Mutational analysis of a minibinder against a flavodoxin-like domain

The target is a eukaryotic flavodoxin-like domain-containing protein, of which the sequence here may be a single domain.

Target sequence: MTISKVVIIHGGELAKDVAEQVVAQRPAKNDLVIEVRCASERPSTLLHYGEDTVLCFIMQTVENAAPTEPGGTCVRFFQRKTHPTDLLHFAYTVLGLGDSNLLLDRQTTTAKDCNQVAQALDARLAALGGRRWYPLVLADERTGLEEVEPWIQGFWATFL

The site is largely acidic. It comprises the target's helical residues E13, L14, K16, D17, Q21, N101, V148 and E149, together with D99 and the stretch from E141 to E146 in loops. The binder is an 83-residue miniprotein that faces this site with helix 1, strands 4 and 5, and a loop near its C terminus.

Starting binder sequence: GARRRVEVRAGGRTFTFDVDDEETAEIVIRVSDAEAQRALTIEILDEARAAFGPDFLVFALVREDGDDYVLRVKARRREERRQ

All structures and binding effects described here are computed, and none was measured in an experiment. Each step mutates the parent sequence, meaning the best binder design up to that point, and is compared with it.

Step 1 changes V to Y at position 62, and the variant ranks lower. V62, on strand 4, only grazes the target's G144 and E149. With tyrosine, the complex cannot be modelled reliably, so the new contacts are unknown. An aromatic ring may be too large to sit so near the target's loop.

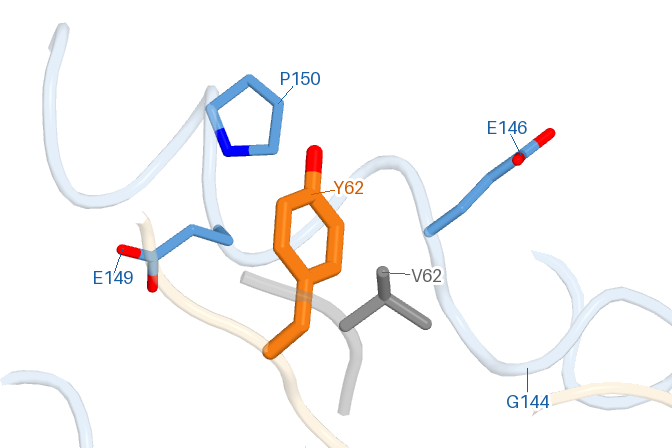
The V to Y mutation at position 62, with the old side chain in gray, the new one in orange and target residues G144, E146, E149 and P150 in blue. The close-ups each come from a single predicted structure, whose polar contacts are dashed; a bond that most other predictions lack is treated as absent in the text.

Step 2 combines T to D at position 41 with R to K at position 78, and predicted binding is far weaker. In the parent, T41 on helix 1 rests against the target's T143, while the loop residue R78 has marginal contact with its E13. The variant has no dependable docked structure. A new carboxylate facing an acidic site is a plausible cause, although the two mutations are not separated.

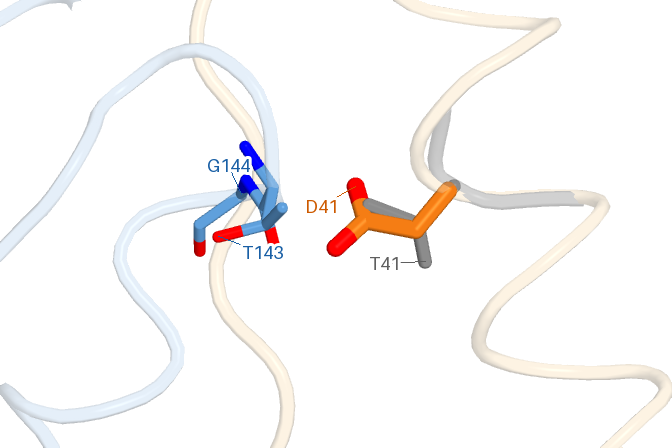
T to D at position 41, superimposed on the parent's pose beside target residues T143 and G144.

In step 3, R to A at position 49 and L to F at position 61 together rank far lower. R49 on helix 1 forms a salt bridge with the target's E141, and L61 on strand 4 nestles against its Q21, L145 and V148. No trustworthy arrangement emerges for the variant. Alanine cannot supply the charge and phenylalanine may overfill the leucine's space, so either could contribute.

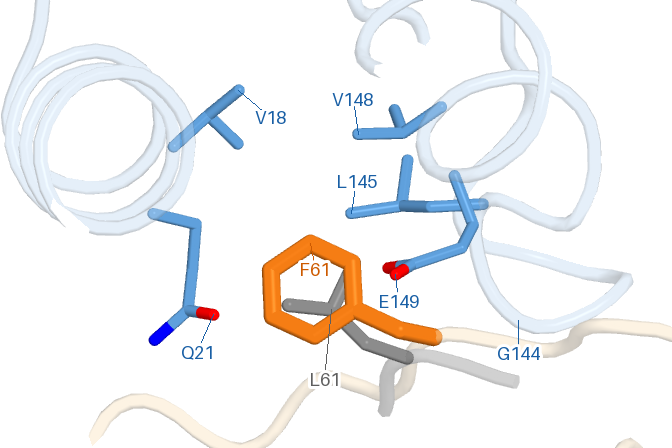
L to F at position 61, among target residues V18, Q21, L145 and V148.

Step 4, Q to R at position 37, is predicted to be helpful. Q37 on helix 1 has no persistent contact with the target, whereas R37 forms a hydrogen bond to the backbone of T143 and a salt bridge with E146. The longer, positively charged side chain appears well suited to reaching this acidic loop. Although the binder's E79 stops packing against the target's E13, the variant becomes the parent sequence.

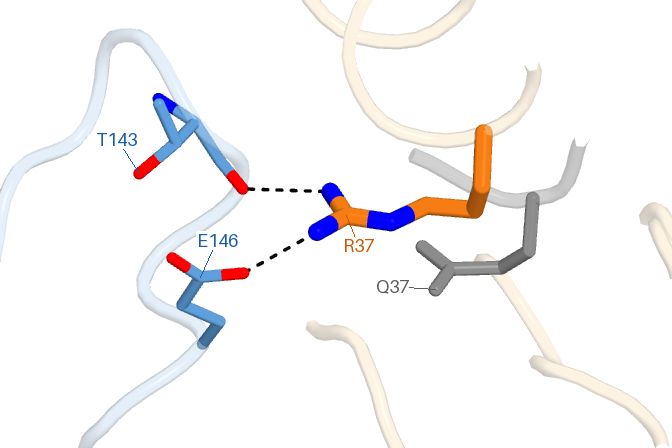
Q to R at position 37, with target residues T143 and E146.

With L to V at position 61, step 5 is predicted to bind far worse. Where leucine lies against the target's Q21, L145 and V148, valine only brushes Q21, G144 and L145. The binder's R76 also loses its salt bridge to E13. Both side chains are hydrophobic, which suggests that this patch needs the reach and shape of leucine as well as its nonpolar character.

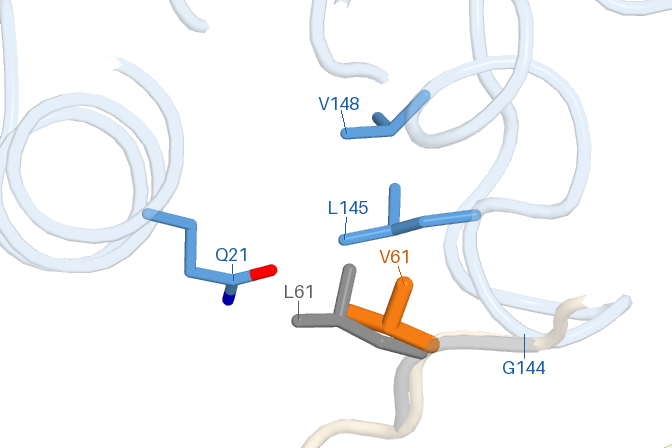
L to V at position 61, with target residues Q21, G144, L145 and V148.

Step 6 introduces V to R at position 58 and ranks far lower. V58 on strand 4 has only glancing contact with the target's E141, yet the arginine variant cannot be placed on the target with confidence. That small contact does not explain the result. Valine favors beta structure and may support the strand in a way that a long, charged residue cannot.

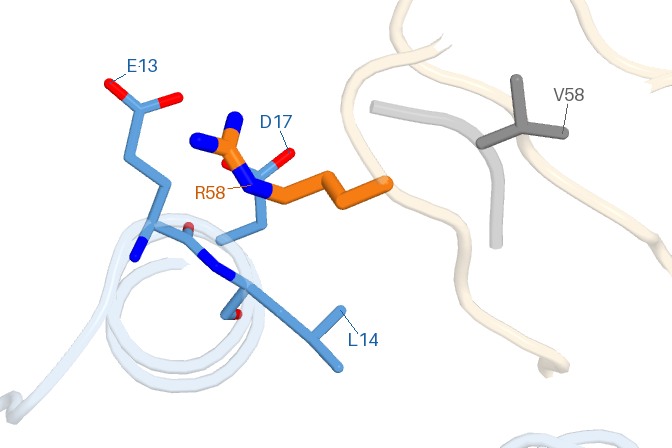
V to R at position 58, overlaid on the parent's pose near target residues E13, L14 and D17.

Step 7 changes R to I at position 76, and predicted binding is weaker. From strand 5, R76 forms salt bridges with the target's E13 and D17, donates a hydrogen bond to the E13 backbone and lies along D17. Isoleucine keeps no stable contact, and the binder's E79 loses a salt bridge to the target's K16. A short hydrocarbon probably offers little to this pair of acidic residues.

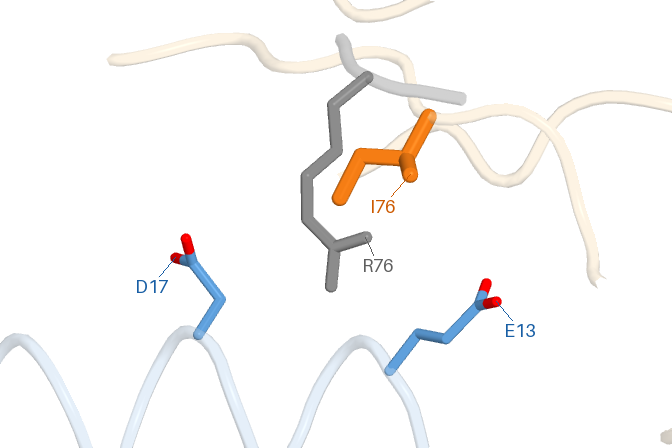
R to I at position 76, with target residues E13 and D17.

Step 8 pairs T to S at position 41 with R to K at position 49, a combination predicted to be harmless, with about the same rank as the parent. Serine trades the threonine's packing against the target's T143 for light contact with R142 and T143. Lysine keeps the salt bridge to E141 and adds one to D99. Both conservative changes may be tolerated, or a loss at one may offset a gain at the other. Neither is carried forward.

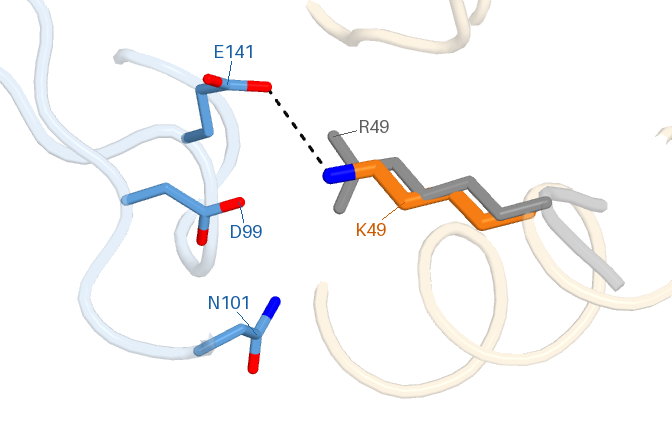
R to K at position 49, with target residues D99, N101 and E141.

In step 9, R to Q at position 37 accompanies P to R at position 54, and the design ranks far lower. Returning to glutamine removes the bonds to the target's T143 and E146, and the binder's R76 no longer packs against D17. Position 54, in a loop, has no lasting target contact as either residue. The result agrees with step 4 on the value of R37, but replacing the proline may also loosen the loop.

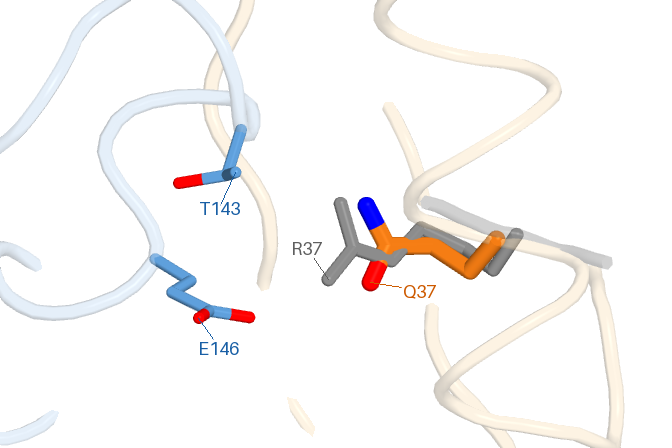
R to Q at position 37, with target residues T143 and E146.

Step 10, V to L at position 58 with R to V at position 63, is predicted to be very harmful. L58 skims the target's E141 much as valine does, while V63 retains little of the arginine's packing against E149. Although both mutations lie on strand 4, helix 1 also loses contacts: the R37 hydrogen bond and T41 packing with the target's T143, and the R49 salt bridge with E141. This suggests a shift in how the whole binder sits.

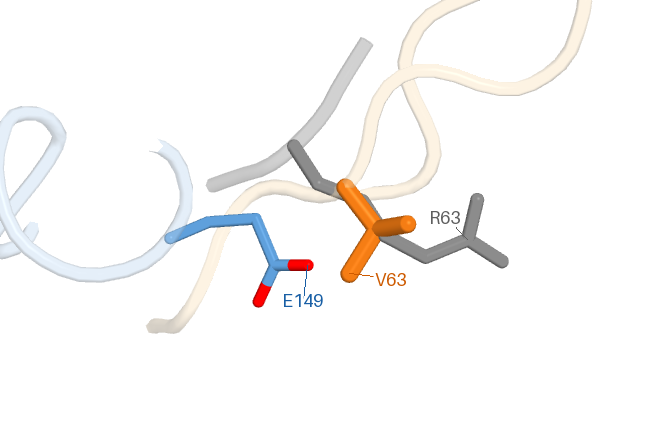
R to V at position 63, with target residue E149.

Step 11 makes L to N at position 57 and F to V at position 59, and predicted binding is much weaker. On the parent's strand 4, L57 covers the target's E13 and L14, and F59 covers L14 and D17. N57 merely grazes E141, and V59 keeps only L14. The binder's R37 loses its bonds to T143 and E146, while R49 exchanges its E141 salt bridge for a hydrogen bond to that residue's backbone. Reduced hydrophobic cover around L14 may unsettle the wider interface.

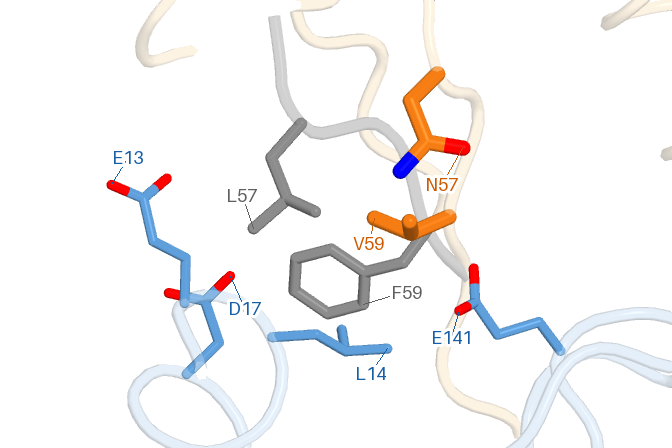
L to N at position 57 and F to V at position 59, with target residues E13, L14, D17 and E141.

For step 12, L to Y at position 57 and E to R at position 80 give a design that ranks far lower. Y57 forms a hydrogen bond with the target's E141 in place of the packing against E13 and L14. The loop residue E80 lies against E13 and bonds to it through its own backbone, despite their like charges, whereas R80 has no sustained contact. The binder's R76 also loses its bonds to E13 and its packing against D17. Any relief of charge repulsion seems outweighed by these losses.

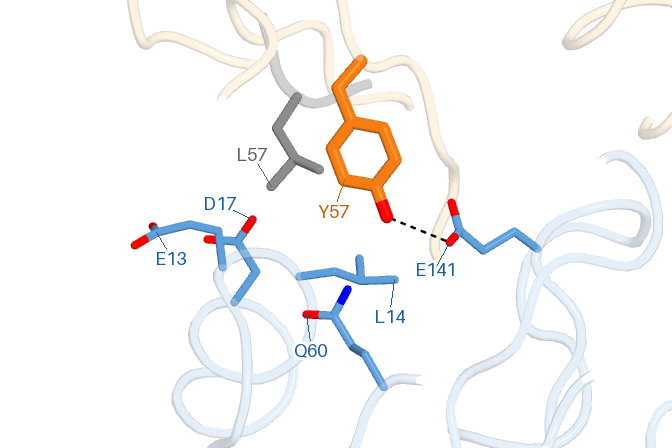
L to Y at position 57, with target residues E13, L14, D17, Q60 and E141.

Step 13 joins L to Y at position 57 with F to Y at position 59 and is predicted to bind worse. Both rings touch the target's L14, and hydrogen bonds from Y57 to E141 and from Y59 to D17 replace the packing against E13 and D17. Elsewhere, the binder's L61 loses its packing against Q21 and V148, and R76 its hydrogen bond to the E13 backbone. Accommodating the hydroxyl groups may cost more than their bonds return.

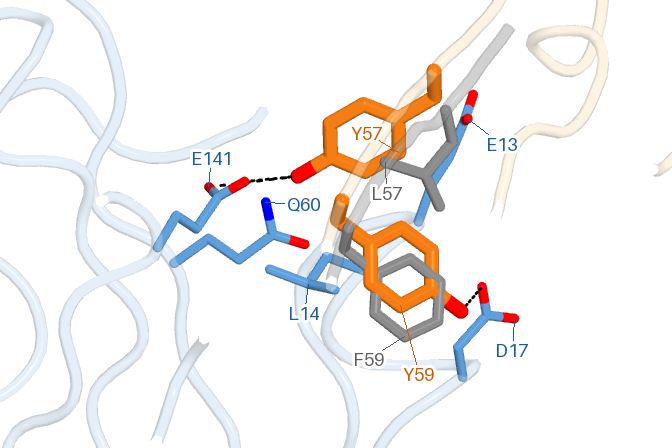
L to Y at position 57 and F to Y at position 59, with target residues E13, L14, D17 and E141.

Step 14 changes E to D at position 23 and D to A at position 46, and the variant ranks higher. Position 23, on strand 3, has no regular contact with the target before or after. D46 on helix 1 lightly touches the target's N101, and alanine makes no stable contact, so direct contacts do not explain the gain. Removing a negative charge near an acidic surface could help, as could alanine's preference for helices, but neither mutation is tested alone. Both enter the parent sequence.

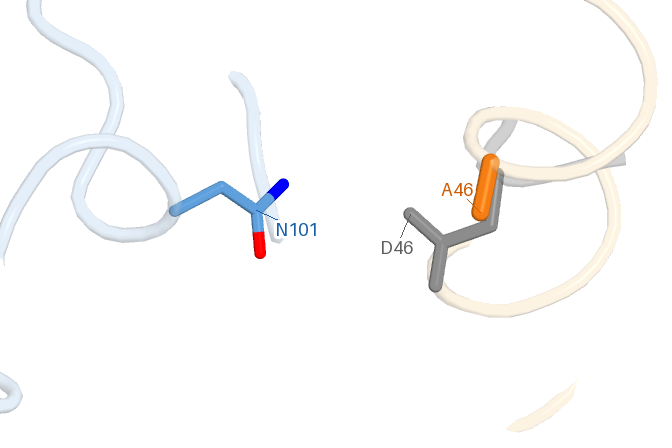
D to A at position 46, with target residue N101.

In step 15, K to A at position 74 and R to N at position 76 are predicted to be strongly harmful as a pair. Both strand 5 positions disengage, removing the K74 salt bridge to the target's D17 and the R76 interactions with E13 and D17. The binder's I42 also loses its packing against R142, and E79 its salt bridge with K16. A new salt bridge from the binder's R72 to D17 apparently cannot compensate.

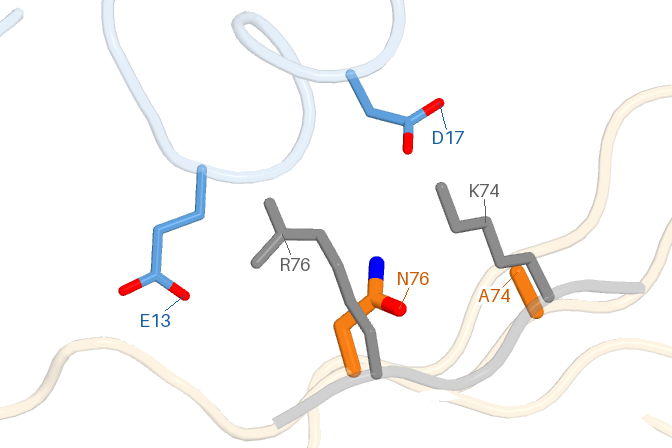
K to A at position 74 and R to N at position 76, with target residues E13 and D17.

Step 16 combines I to N at position 42 with L to I at position 57 and ranks lower. On helix 1, I42 leans against the target's R142, whereas N42 forms a hydrogen bond with N101. I57 packs against E13 and L14 as leucine does. The visible change is thus the exchange of nonpolar packing for a polar bond, though the altered branching at position 57 could also matter.

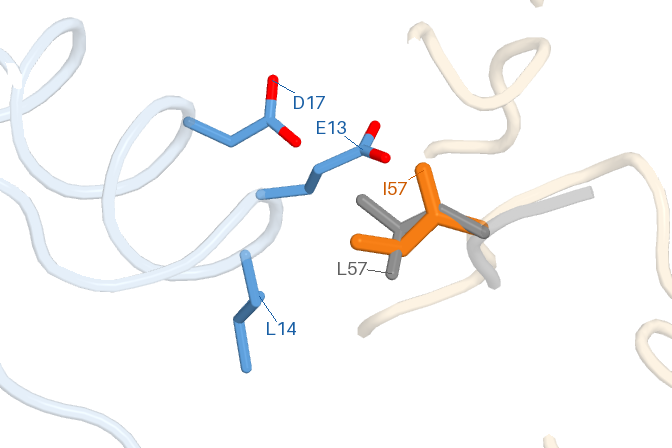
L to I at position 57, with target residues E13, L14 and D17.

With V to Y at position 58, step 17 is predicted to bind much worse. The parent's valine again has minimal contact with the target's E141, and the variant yields no reliable complex. Tyrosine generally suits strands, so its resemblance to arginine in step 6 hints that side-chain size is the constraint here.

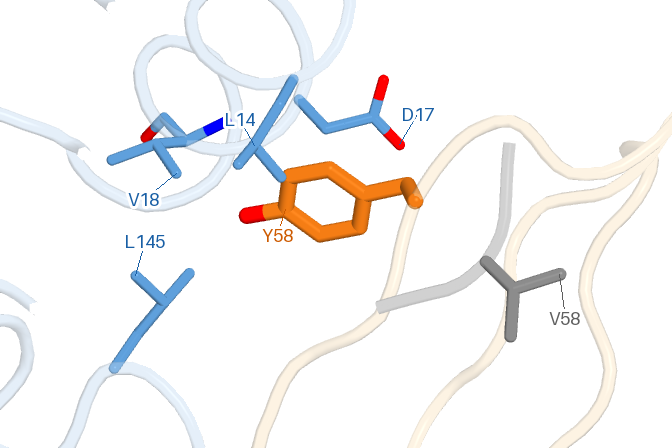
V to Y at position 58, placed on the parent's pose with target residues L14, D17, V18 and L145.

Step 18 makes A to H at position 60 and V to L at position 62, and the design ranks far lower. A60 sits in faint contact with the target's G144 and L145. In this parent, V62 forms a main-chain hydrogen bond with the G144 backbone and packs against G144 and E146. The variant's placement is uncertain, but larger side chains may keep strand 4 from approaching the loop closely enough for the backbones to pair.

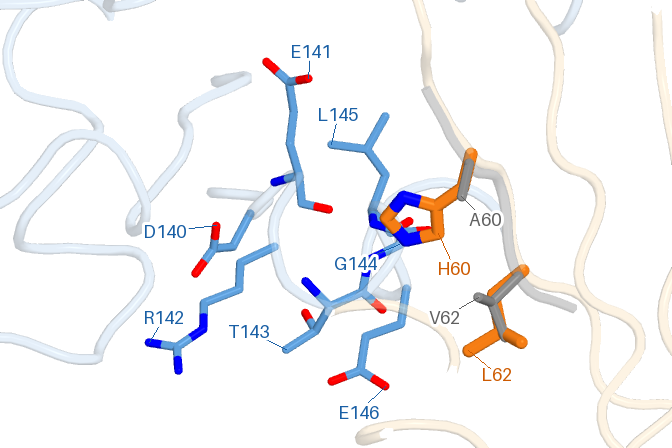
A to H at position 60 and V to L at position 62, superimposed on the parent's pose along target residues D140 to E146.

The best design is the one from step 14, which carries E to D at position 23, Q to R at position 37 and D to A at position 46. It ranks far higher than the starting binder, and its interface is predicted with confidence.

Final binder sequence: GARRRVEVRAGGRTFTFDVDDEDTAEIVIRVSDAEARRALTIEILAEARAAFGPDFLVFALVREDGDDYVLRVKARRREERRQ

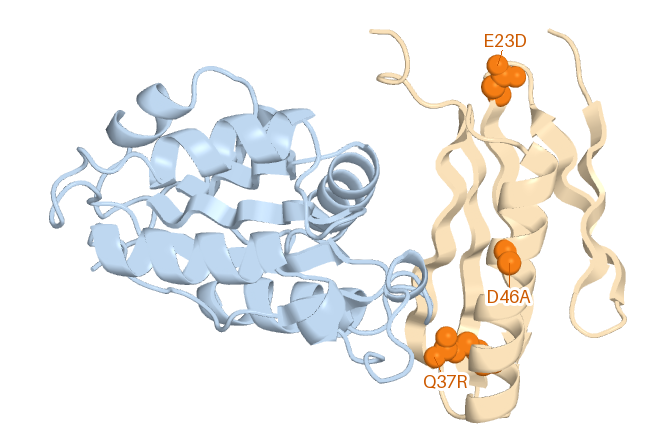
The whole final complex, with the target in pale blue, the binder in pale orange and the side chains that differ from the start as orange spheres.

Overall, the predictions favor a closely fitted hydrophobic strand flanked by positive charges. On strand 4, the binder's L57 and F59 cover the target's L14, L61 fits against Q21 and L145, V62 pairs with the G144 backbone, and R63 lies against E149. On helix 1, they favor arginine at position 37, which joins R38 at the target's E146, and a basic residue at position 49 for D99 and E141, with T41 and I42 packing against T143 and R142. On strand 5, K74 meets the target's D17, and R76 meets both E13 and D17.

Single mutations argue against shortening L61, placing bulky residues at positions 58 or 62, or making position 76 hydrophobic. Paired mutations, less conclusively, argue against enlarging A60, putting polar groups at positions 42, 57 or 59, or having acidic residues at positions 41 or 46. Positive charge is predicted to help where it reaches a target carboxylate, while designs that gain hydrogen bonds at the expense of existing packing rank lower.